Substitutions in a nanobody designed against ribosome-binding factor A

The starting design is a 124-residue nanobody modelled on bacterial ribosome-binding factor A, at a largely helical patch. None of these binders was made or assayed, and all structures and binding effects are computed.

Target: MNTRVSKIKKSQKESLLRKEISELLQEASLDNPQLQGLSASRVELSADKGIAHIFFFLPEGEGFFEKKLEFLKLFKPSLRKALANRIPGRYVPQLIFRYDNQLEKQIKIESLLDEVKKDFKDDES

Starting design: QVQLVESGGGLVQPGGSLRLSCAASGFTFSDDALGWFRQDPGKEREFVAALIEQADYAAYADSVKGRFTISRDNAKNTLYLQMNNPKPEDTAVYYCARSDSLLGISRPEAYDYWGQGTQVTVSS

The two are predicted to dock like this:
């Protein structure tokens, strides 16, 4: 098995799923205000590609995402049905929705670094 | 066979009230969107309201918000549209509809089953 080719194909499918799911959710948010602001930040496929973990980031934090989660879960069958017509191949993965704690940490670190740089500059001036 | 049968239409005066019913058969209320649409002669069907059964969540057209209420009775397998404070511009044929998708619940083309329609006339 060519491991490099397999990783490239997996990454390409993850990117496509992220794009298509974000587009579908944005369309659904026109009718469903509870979905507004939900856009996939990244997708991780399981090794067998049977499960797609769809990650979301919200500035309001994980608790706010959790309030939206039960409503968002209702859309799993509709999203999978729509994805069948938008992604290549015969298999549409099961969807698991998760909060993007990784991206949240990255944003917090960048914000803290920006504050340190700003404070250091102000002290020198 | 999926069937939707509307009833309860008729003449109503402005400021009154009217309740439309849609008896459903041939499917189980689970992952479906249920909707009410209306149509003037010579025009396209207009979204009125939709219900997402599992969430007990309702969406409304701006023109009817605060005046109309969509609801259902699972025991009777019936969808309702309560029309309070109707206006002459609410005069139309009202249709109930069902979709097996929650994407696009305000668009008529997303719905695969339709009732025959019931006339509502709001006197001027």
């Amino acid at each position: 098995m060519n491991t490099r080719v397999s990783k490239i194909k997996k990454s390409q499918k993850e990117s496509l799923l992220r794009k298509e799911i974000s587009e579908l959710l944005q369309e659904a948010s026109l009718d469903n205000p509870q979905l507004q602001g939900l856009s996939a930040s990244r997708v991780e496929l399981s090794a067998d590609k049977g499960i797609a973990h769809i990650f979301f980031f919200l500035p309001e934090g994980e608790g706010f995402f959790e309030k939206k989660l039960e409503f968002l879960k209702l859309f799993k069958p509709s999203l999978r049905k729509a994805l069948a017509n938008r992604i290549p191949g015969r298999y549409v993965p099961q969807l698991i929705f998760r909060y993007d704690n990784q991206l949240e940490k990255q944003i917090k670190i960048e914000s803290l670094l920006d504050e340190v740089k700003k404070d250091f500059k102000d002290d020198e001036s | 066979q999926v069937q939707l049968v509307e009833s309860g239409g008729g003449l109503v005066q402005p400021g009154g009230s009217l309740r439309l019913s849609c008896a459903a058969s041939g499917f189980t209320f689970s992952d479906d969107a249920l909707g009410w649409f209306r149509q003037d002669p010579g025009k396209e069907r207009e979204f009125v309201a939709a219900l997402i059964e599992q969430a007990d969540y309702a969406a409304y057209a701006d023109s009817v918000k605060g005046r109309f209420t969509i609801s259902r009775d699972n025991a009777k397998n019936t969808l309702y549209l309560q029309m309070n404070n109707p206006k002459p511009e609410d005069t139309a044929v009202y249709y109930c509809a069902r979709s097996d998708s929650l994407l696009g619940i305000s668009r008529p083309e997303a719905y695969d089953y339709w009732g025959q329609g019931t006339q509502v006339t709001v006197s001027s």

Numbering is sequential along each chain, not an antibody scheme. In the binder's CDR2, Q54 rests on target L74, A55 on target F71, and Y57 on target N32, Q34 and F71. In CDR3, D100 forms a salt bridge with target K81. L102 lies against target L74 and F75 and hydrogen-bonds through its backbone to target S78, while L103 touches target F75 and S78. The backbones of I105 and S106, and the S106 side chain, hydrogen-bond to target D31.

Every substitution is in the binder, and each variant is built on and compared with the best design so far, initially the starting design.

(1) S106V reduces predicted binding. Valine still touches target D31 but loses serine's hydrogen bonds to it, and a new backbone bond from binder G104 apparently does not compensate. A hydroxyl probably suits this carboxylate better than a nonpolar branch.

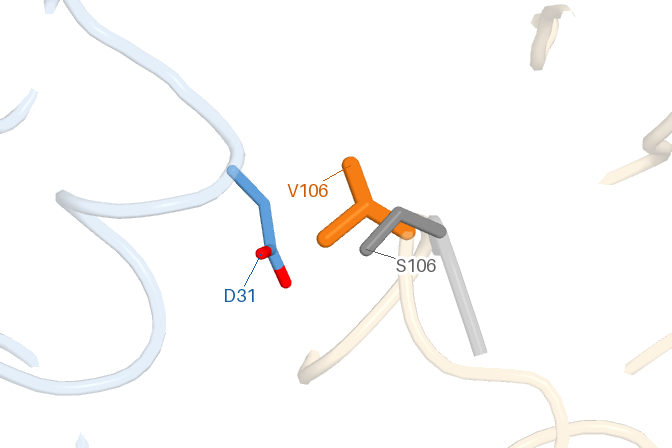
S106V beside target D31, with the old side chain gray, the new one orange and the target blue. In every panel, a dashed line is a polar contact in that particular model; the text counts only contacts that most of the models share.

(2) With G104R, predicted binding is essentially unchanged. Glycine only grazes target D31, whereas arginine forms a salt bridge with it and reaches target E27 and L30. Immobilizing a long, flexible side chain may offset the favorable charge pairing. The substitution is not kept.

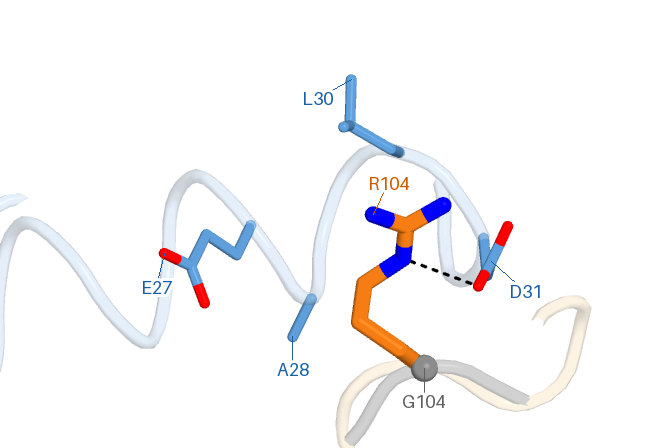
G104R with target E27, A28, L30 and D31.

(3) The modelled interface deteriorates sharply with L34M/S101P, and no reliable pose emerges. Previously, L34 in CDR1 had no stable target contact and S101 only brushed target S78. Proline could distort CDR3 next to D100 and L102, but the substitutions cannot be separated.

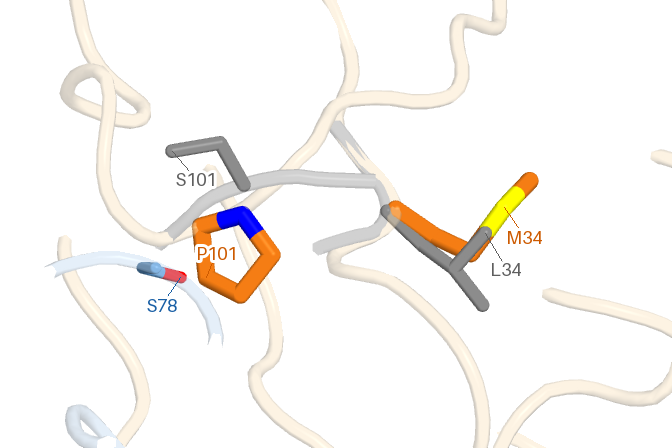
L34M/S101P laid onto the earlier design's pose, with target S78.

(4) D100S/I105V greatly reduces predicted binding and leaves the pose uncertain. Serine cannot reproduce the salt bridge to target K81, and valine offers less surface than isoleucine to target D31. Either change could contribute.

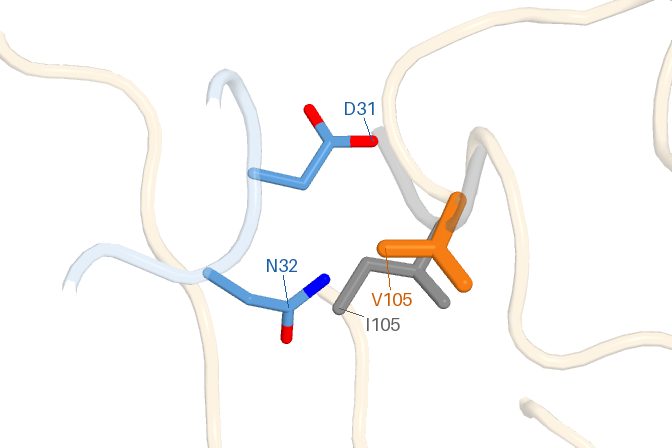
I105V with target D31 and N32.

(5) Predicted binding is much reduced by S106D, with no dependable placement on the target. Aspartate would put a negative charge where serine hydrogen-bonds to target D31, so repulsion is a likely cause. Like valine, it lacks the hydroxyl.

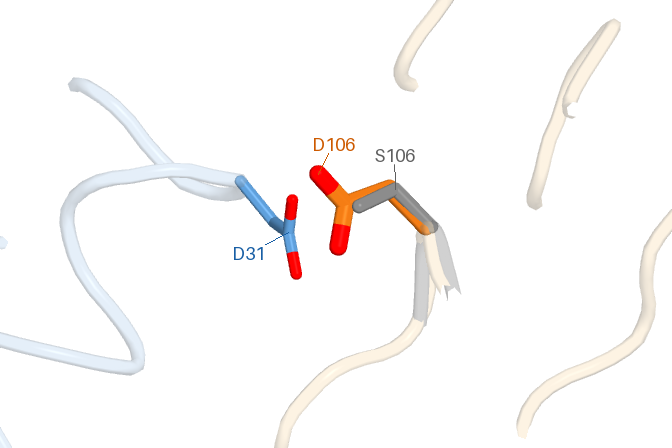
S106D laid onto the earlier design's pose, with target D31.

(6) With A55L, the modelled interface deteriorates severely, and the pose is unresolved. Alanine's methyl group sits against target F71. Leucine is also hydrophobic, which suggests that the difficulty is lack of room.

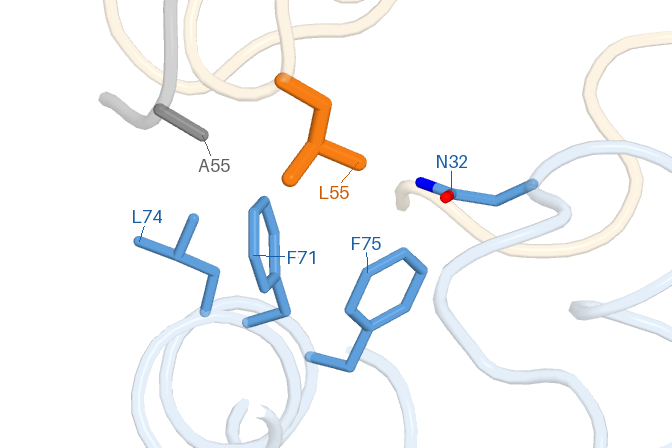
A55L among target N32, F71, L74 and F75.

(7) Q54M reduces predicted binding. Methionine rests on target L74 as glutamine does, so a more hydrophobic side chain brings no new partner. Binder Y57 loses target Q34, but that also happens in the neutral G104R variant; the contacts leave the decline unexplained.

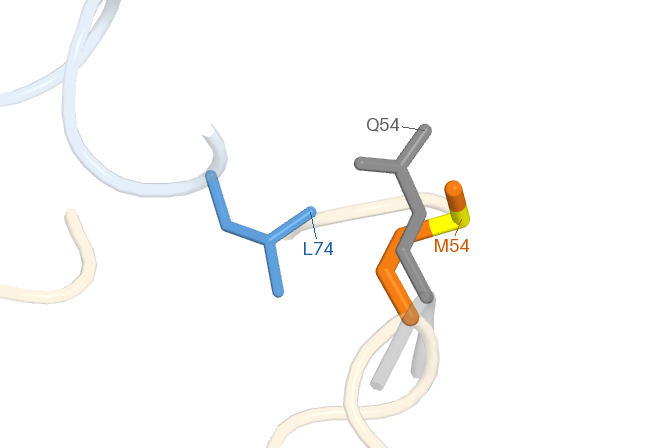
Q54M next to target L74.

(8) For I52Y/S101N, the modelled interface deteriorates markedly. Isoleucine in CDR2 only skims target N32, F71 and F75, while tyrosine packs against N32 and F75 and hydrogen-bonds to N32. N101, like serine, hardly reaches target S78. The added contacts do not account for the result, and neither substitution is isolated.

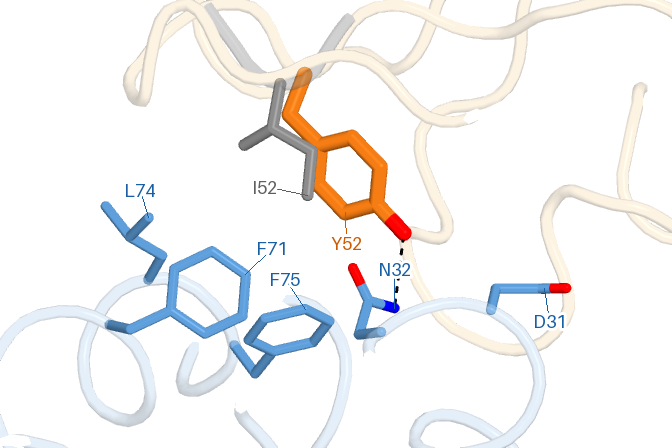
I52Y among target D31, N32, F71, L74 and F75.

(9) Predicted binding is reduced with E53V/A55T. Position 53 in CDR2 has no lasting target contact before or after. At 55, threonine touches target L74 in place of F71, consistent with a larger side chain fitting poorly, although E53V may share responsibility.

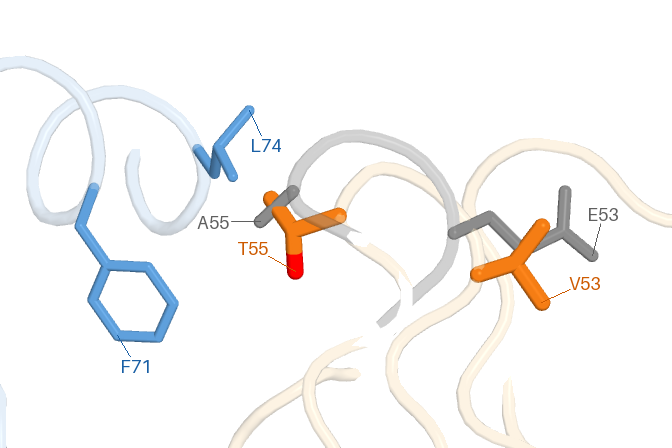
E53V/A55T with target F71 and L74.

(10) D31E/L103V sharply reduces predicted binding and yields no trustworthy pose. The binder's own D31, in CDR1, makes only marginal contact with target P77, whereas L103 lies against target F75 and S78. The shorter valine may fail to fill that space, but a contribution from D31E cannot be excluded.

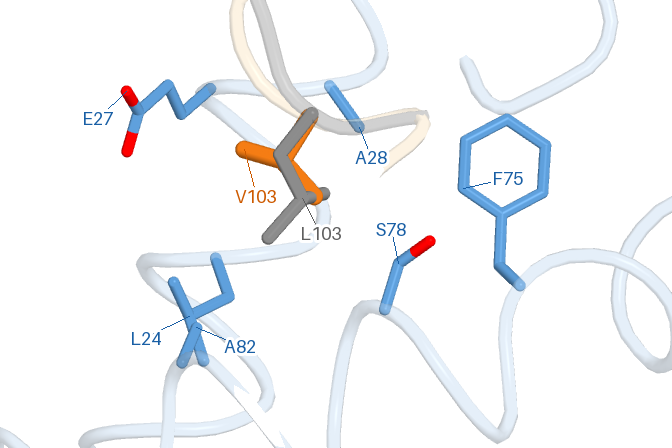
L103V with target L24, E27, A28, F75, S78 and A82.

(11) I52F leaves predicted binding about the same and is not retained. Phenylalanine turns light contact into packing against the rings of target F71 and F75. However, binder Q54 leaves target L74 and binder A55 shifts from target F71 to L74, so the gains may be balanced by losses. An aromatic ring as such appears tolerated here.

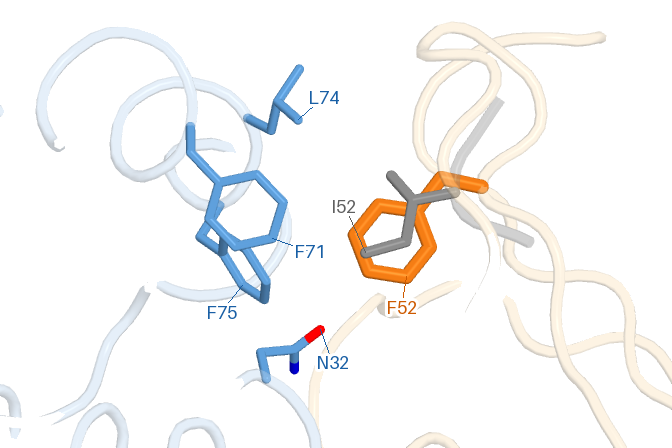
I52F among target N32, F71, L74 and F75.

(12) The modelled interface deteriorates with I105R. Arginine preserves isoleucine's packing and backbone bond to target D31 and adds hydrogen bonds to that residue's backbone and to target N32. Binder A55 meanwhile loses target F71. The new polar contacts may not repay that loss or the cost of shedding water.

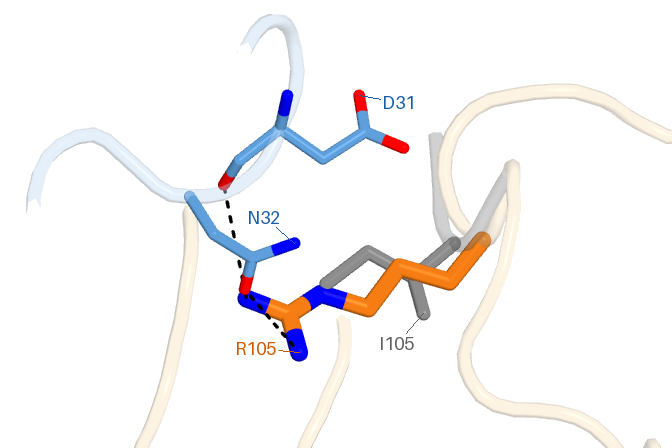
I105R with target D31 and N32.

(13) With D100E/L102F, predicted binding is strongly reduced and the pose cannot be established. Glutamate keeps the charge that pairs with target K81 but lengthens the side chain, and phenylalanine adds bulk where leucine meets target L74 and F75. One or both positions probably require a close fit.

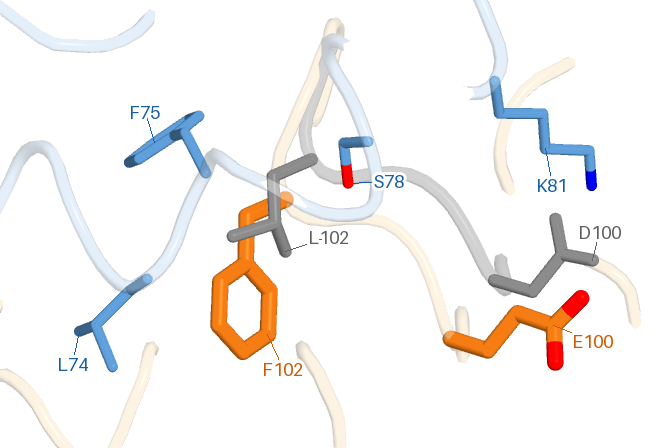
D100E/L102F with target L74, F75, S78 and K81.

(14) D31N improves predicted binding, and this variant becomes the best design so far. The binder's aspartate grazes target P77, and the asparagine has no persistent target contact in this model. Removing the charge might help CDR1 settle near the target, but the contacts do not show why.

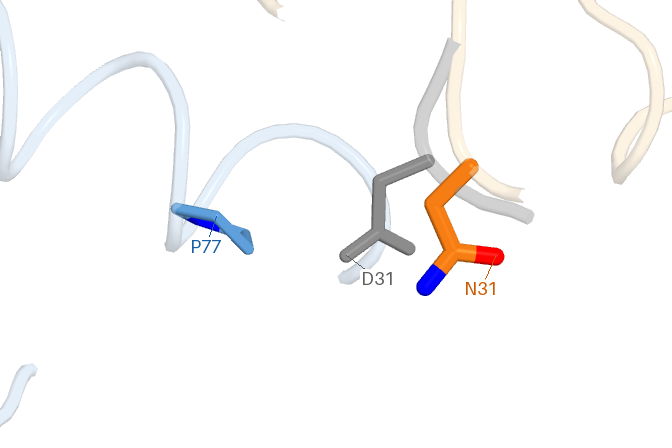
Binder D31N near target P77.

(15) Predicted binding is effectively unchanged by Q54A, which is not adopted. Alanine still touches target L74, suggesting that glutamine's amide adds little. Given the result with methionine, a long nonpolar side chain seems less suitable than a short one.

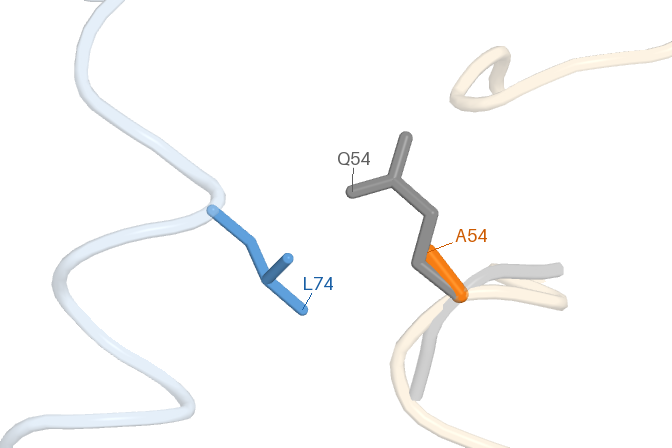
Q54A next to target L74.

(16) With E53T/S101T, the modelled interface improves, and both substitutions join D31N in the best design so far. Position 53 remains without steady contact, and T101 brushes target S78 as serine does. An effect on loop shape or charge is possible, but the contacts offer no explanation, and neither substitution can be credited alone.

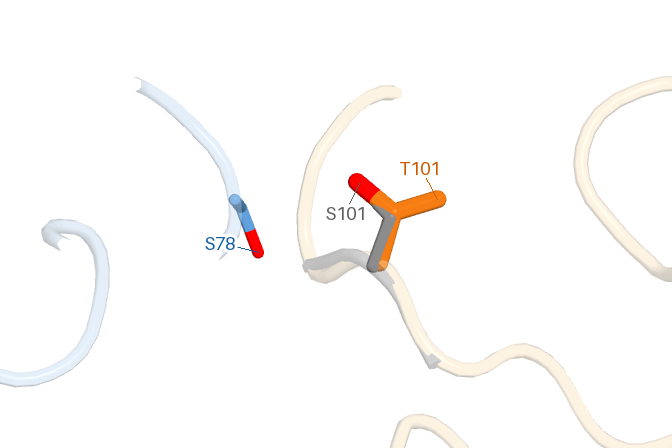
S101T near target S78.

(17) A55V/G104R reduces predicted binding. Valine extends alanine's contact with target F71 to L74, and arginine again pairs with target D31 and reaches E27 and L30. Binder Y57, however, loses target F71, and binder L103 loses target F75. Crowding at 55 would fit the leucine and threonine results.

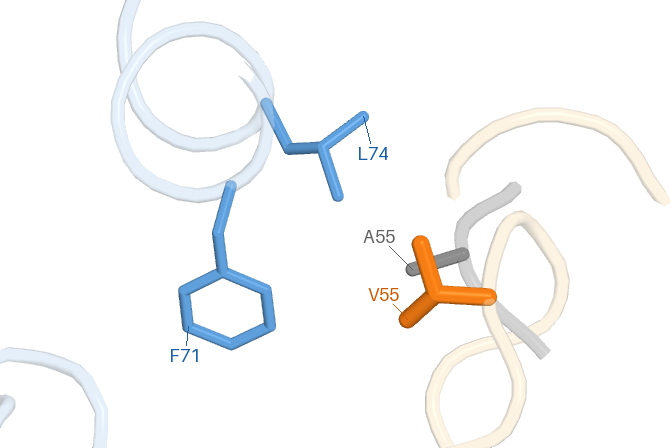
A55V with target F71 and L74.

(18) G104R alone, on the current background, leaves predicted binding about level and is not kept. Arginine touches target E27 without a salt bridge to D31, and binder L103 again loses target F75. Since this variant lacks only A55V relative to the previous one, valine is the likely source of that decline.

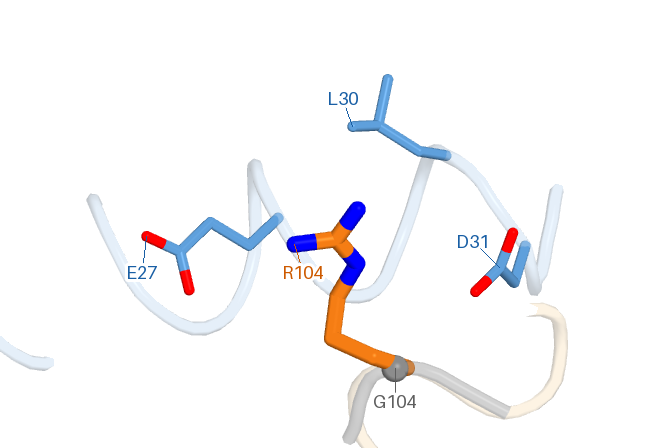
G104R with target E27, L30 and D31.

The best design overall is variant 16, carrying D31N/E53T/S101T.

Final design: QVQLVESGGGLVQPGGSLRLSCAASGFTFSNDALGWFRQDPGKEREFVAALITQADYAAYADSVKGRFTISRDNAKNTLYLQMNNPKPEDTAVYYCARSDTLLGISRPEAYDYWGQGTQVTVSS

Its predicted binding is improved over the start, and its interface is modelled with confidence. The original contacts persist. In this final model, binder N31 also hydrogen-bonds to the backbone of target L74, binder Y57 bonds to the backbone of target D31, and binder I52 packs against target F71.

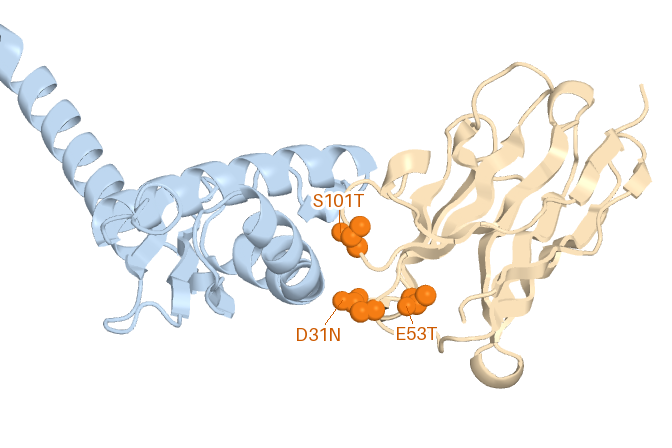
The final complex, with the target pale blue, the binder pale orange and the side chains that differ from the start as orange spheres.

The predictions favor a close fit over the hydrophobic surface of target F71, L74 and F75, with a small alanine at binder position 55, Y57 alongside, and leucines at 102 and 103. At the polar edges, they favor aspartate at 100 for target K81, and isoleucine at 105 with a hydroxyl-bearing serine at 106 for target D31. The evidence for 100, 102 and 103 rests on contacts and paired substitutions only. At the periphery, the predictions favor neutral asparagine at binder position 31 and threonines at 53 and 101 together.

Phenylalanine at 52, alanine at 54 and arginine at 104 are tolerated without predicted gain. The predictions disfavor added bulk at 55, methionine at 54, arginine at 105, and a nonpolar or acidic residue at 106. On this target, they favor preserving the central contacts and adjusting their surroundings over enlarging side chains to gain more contact.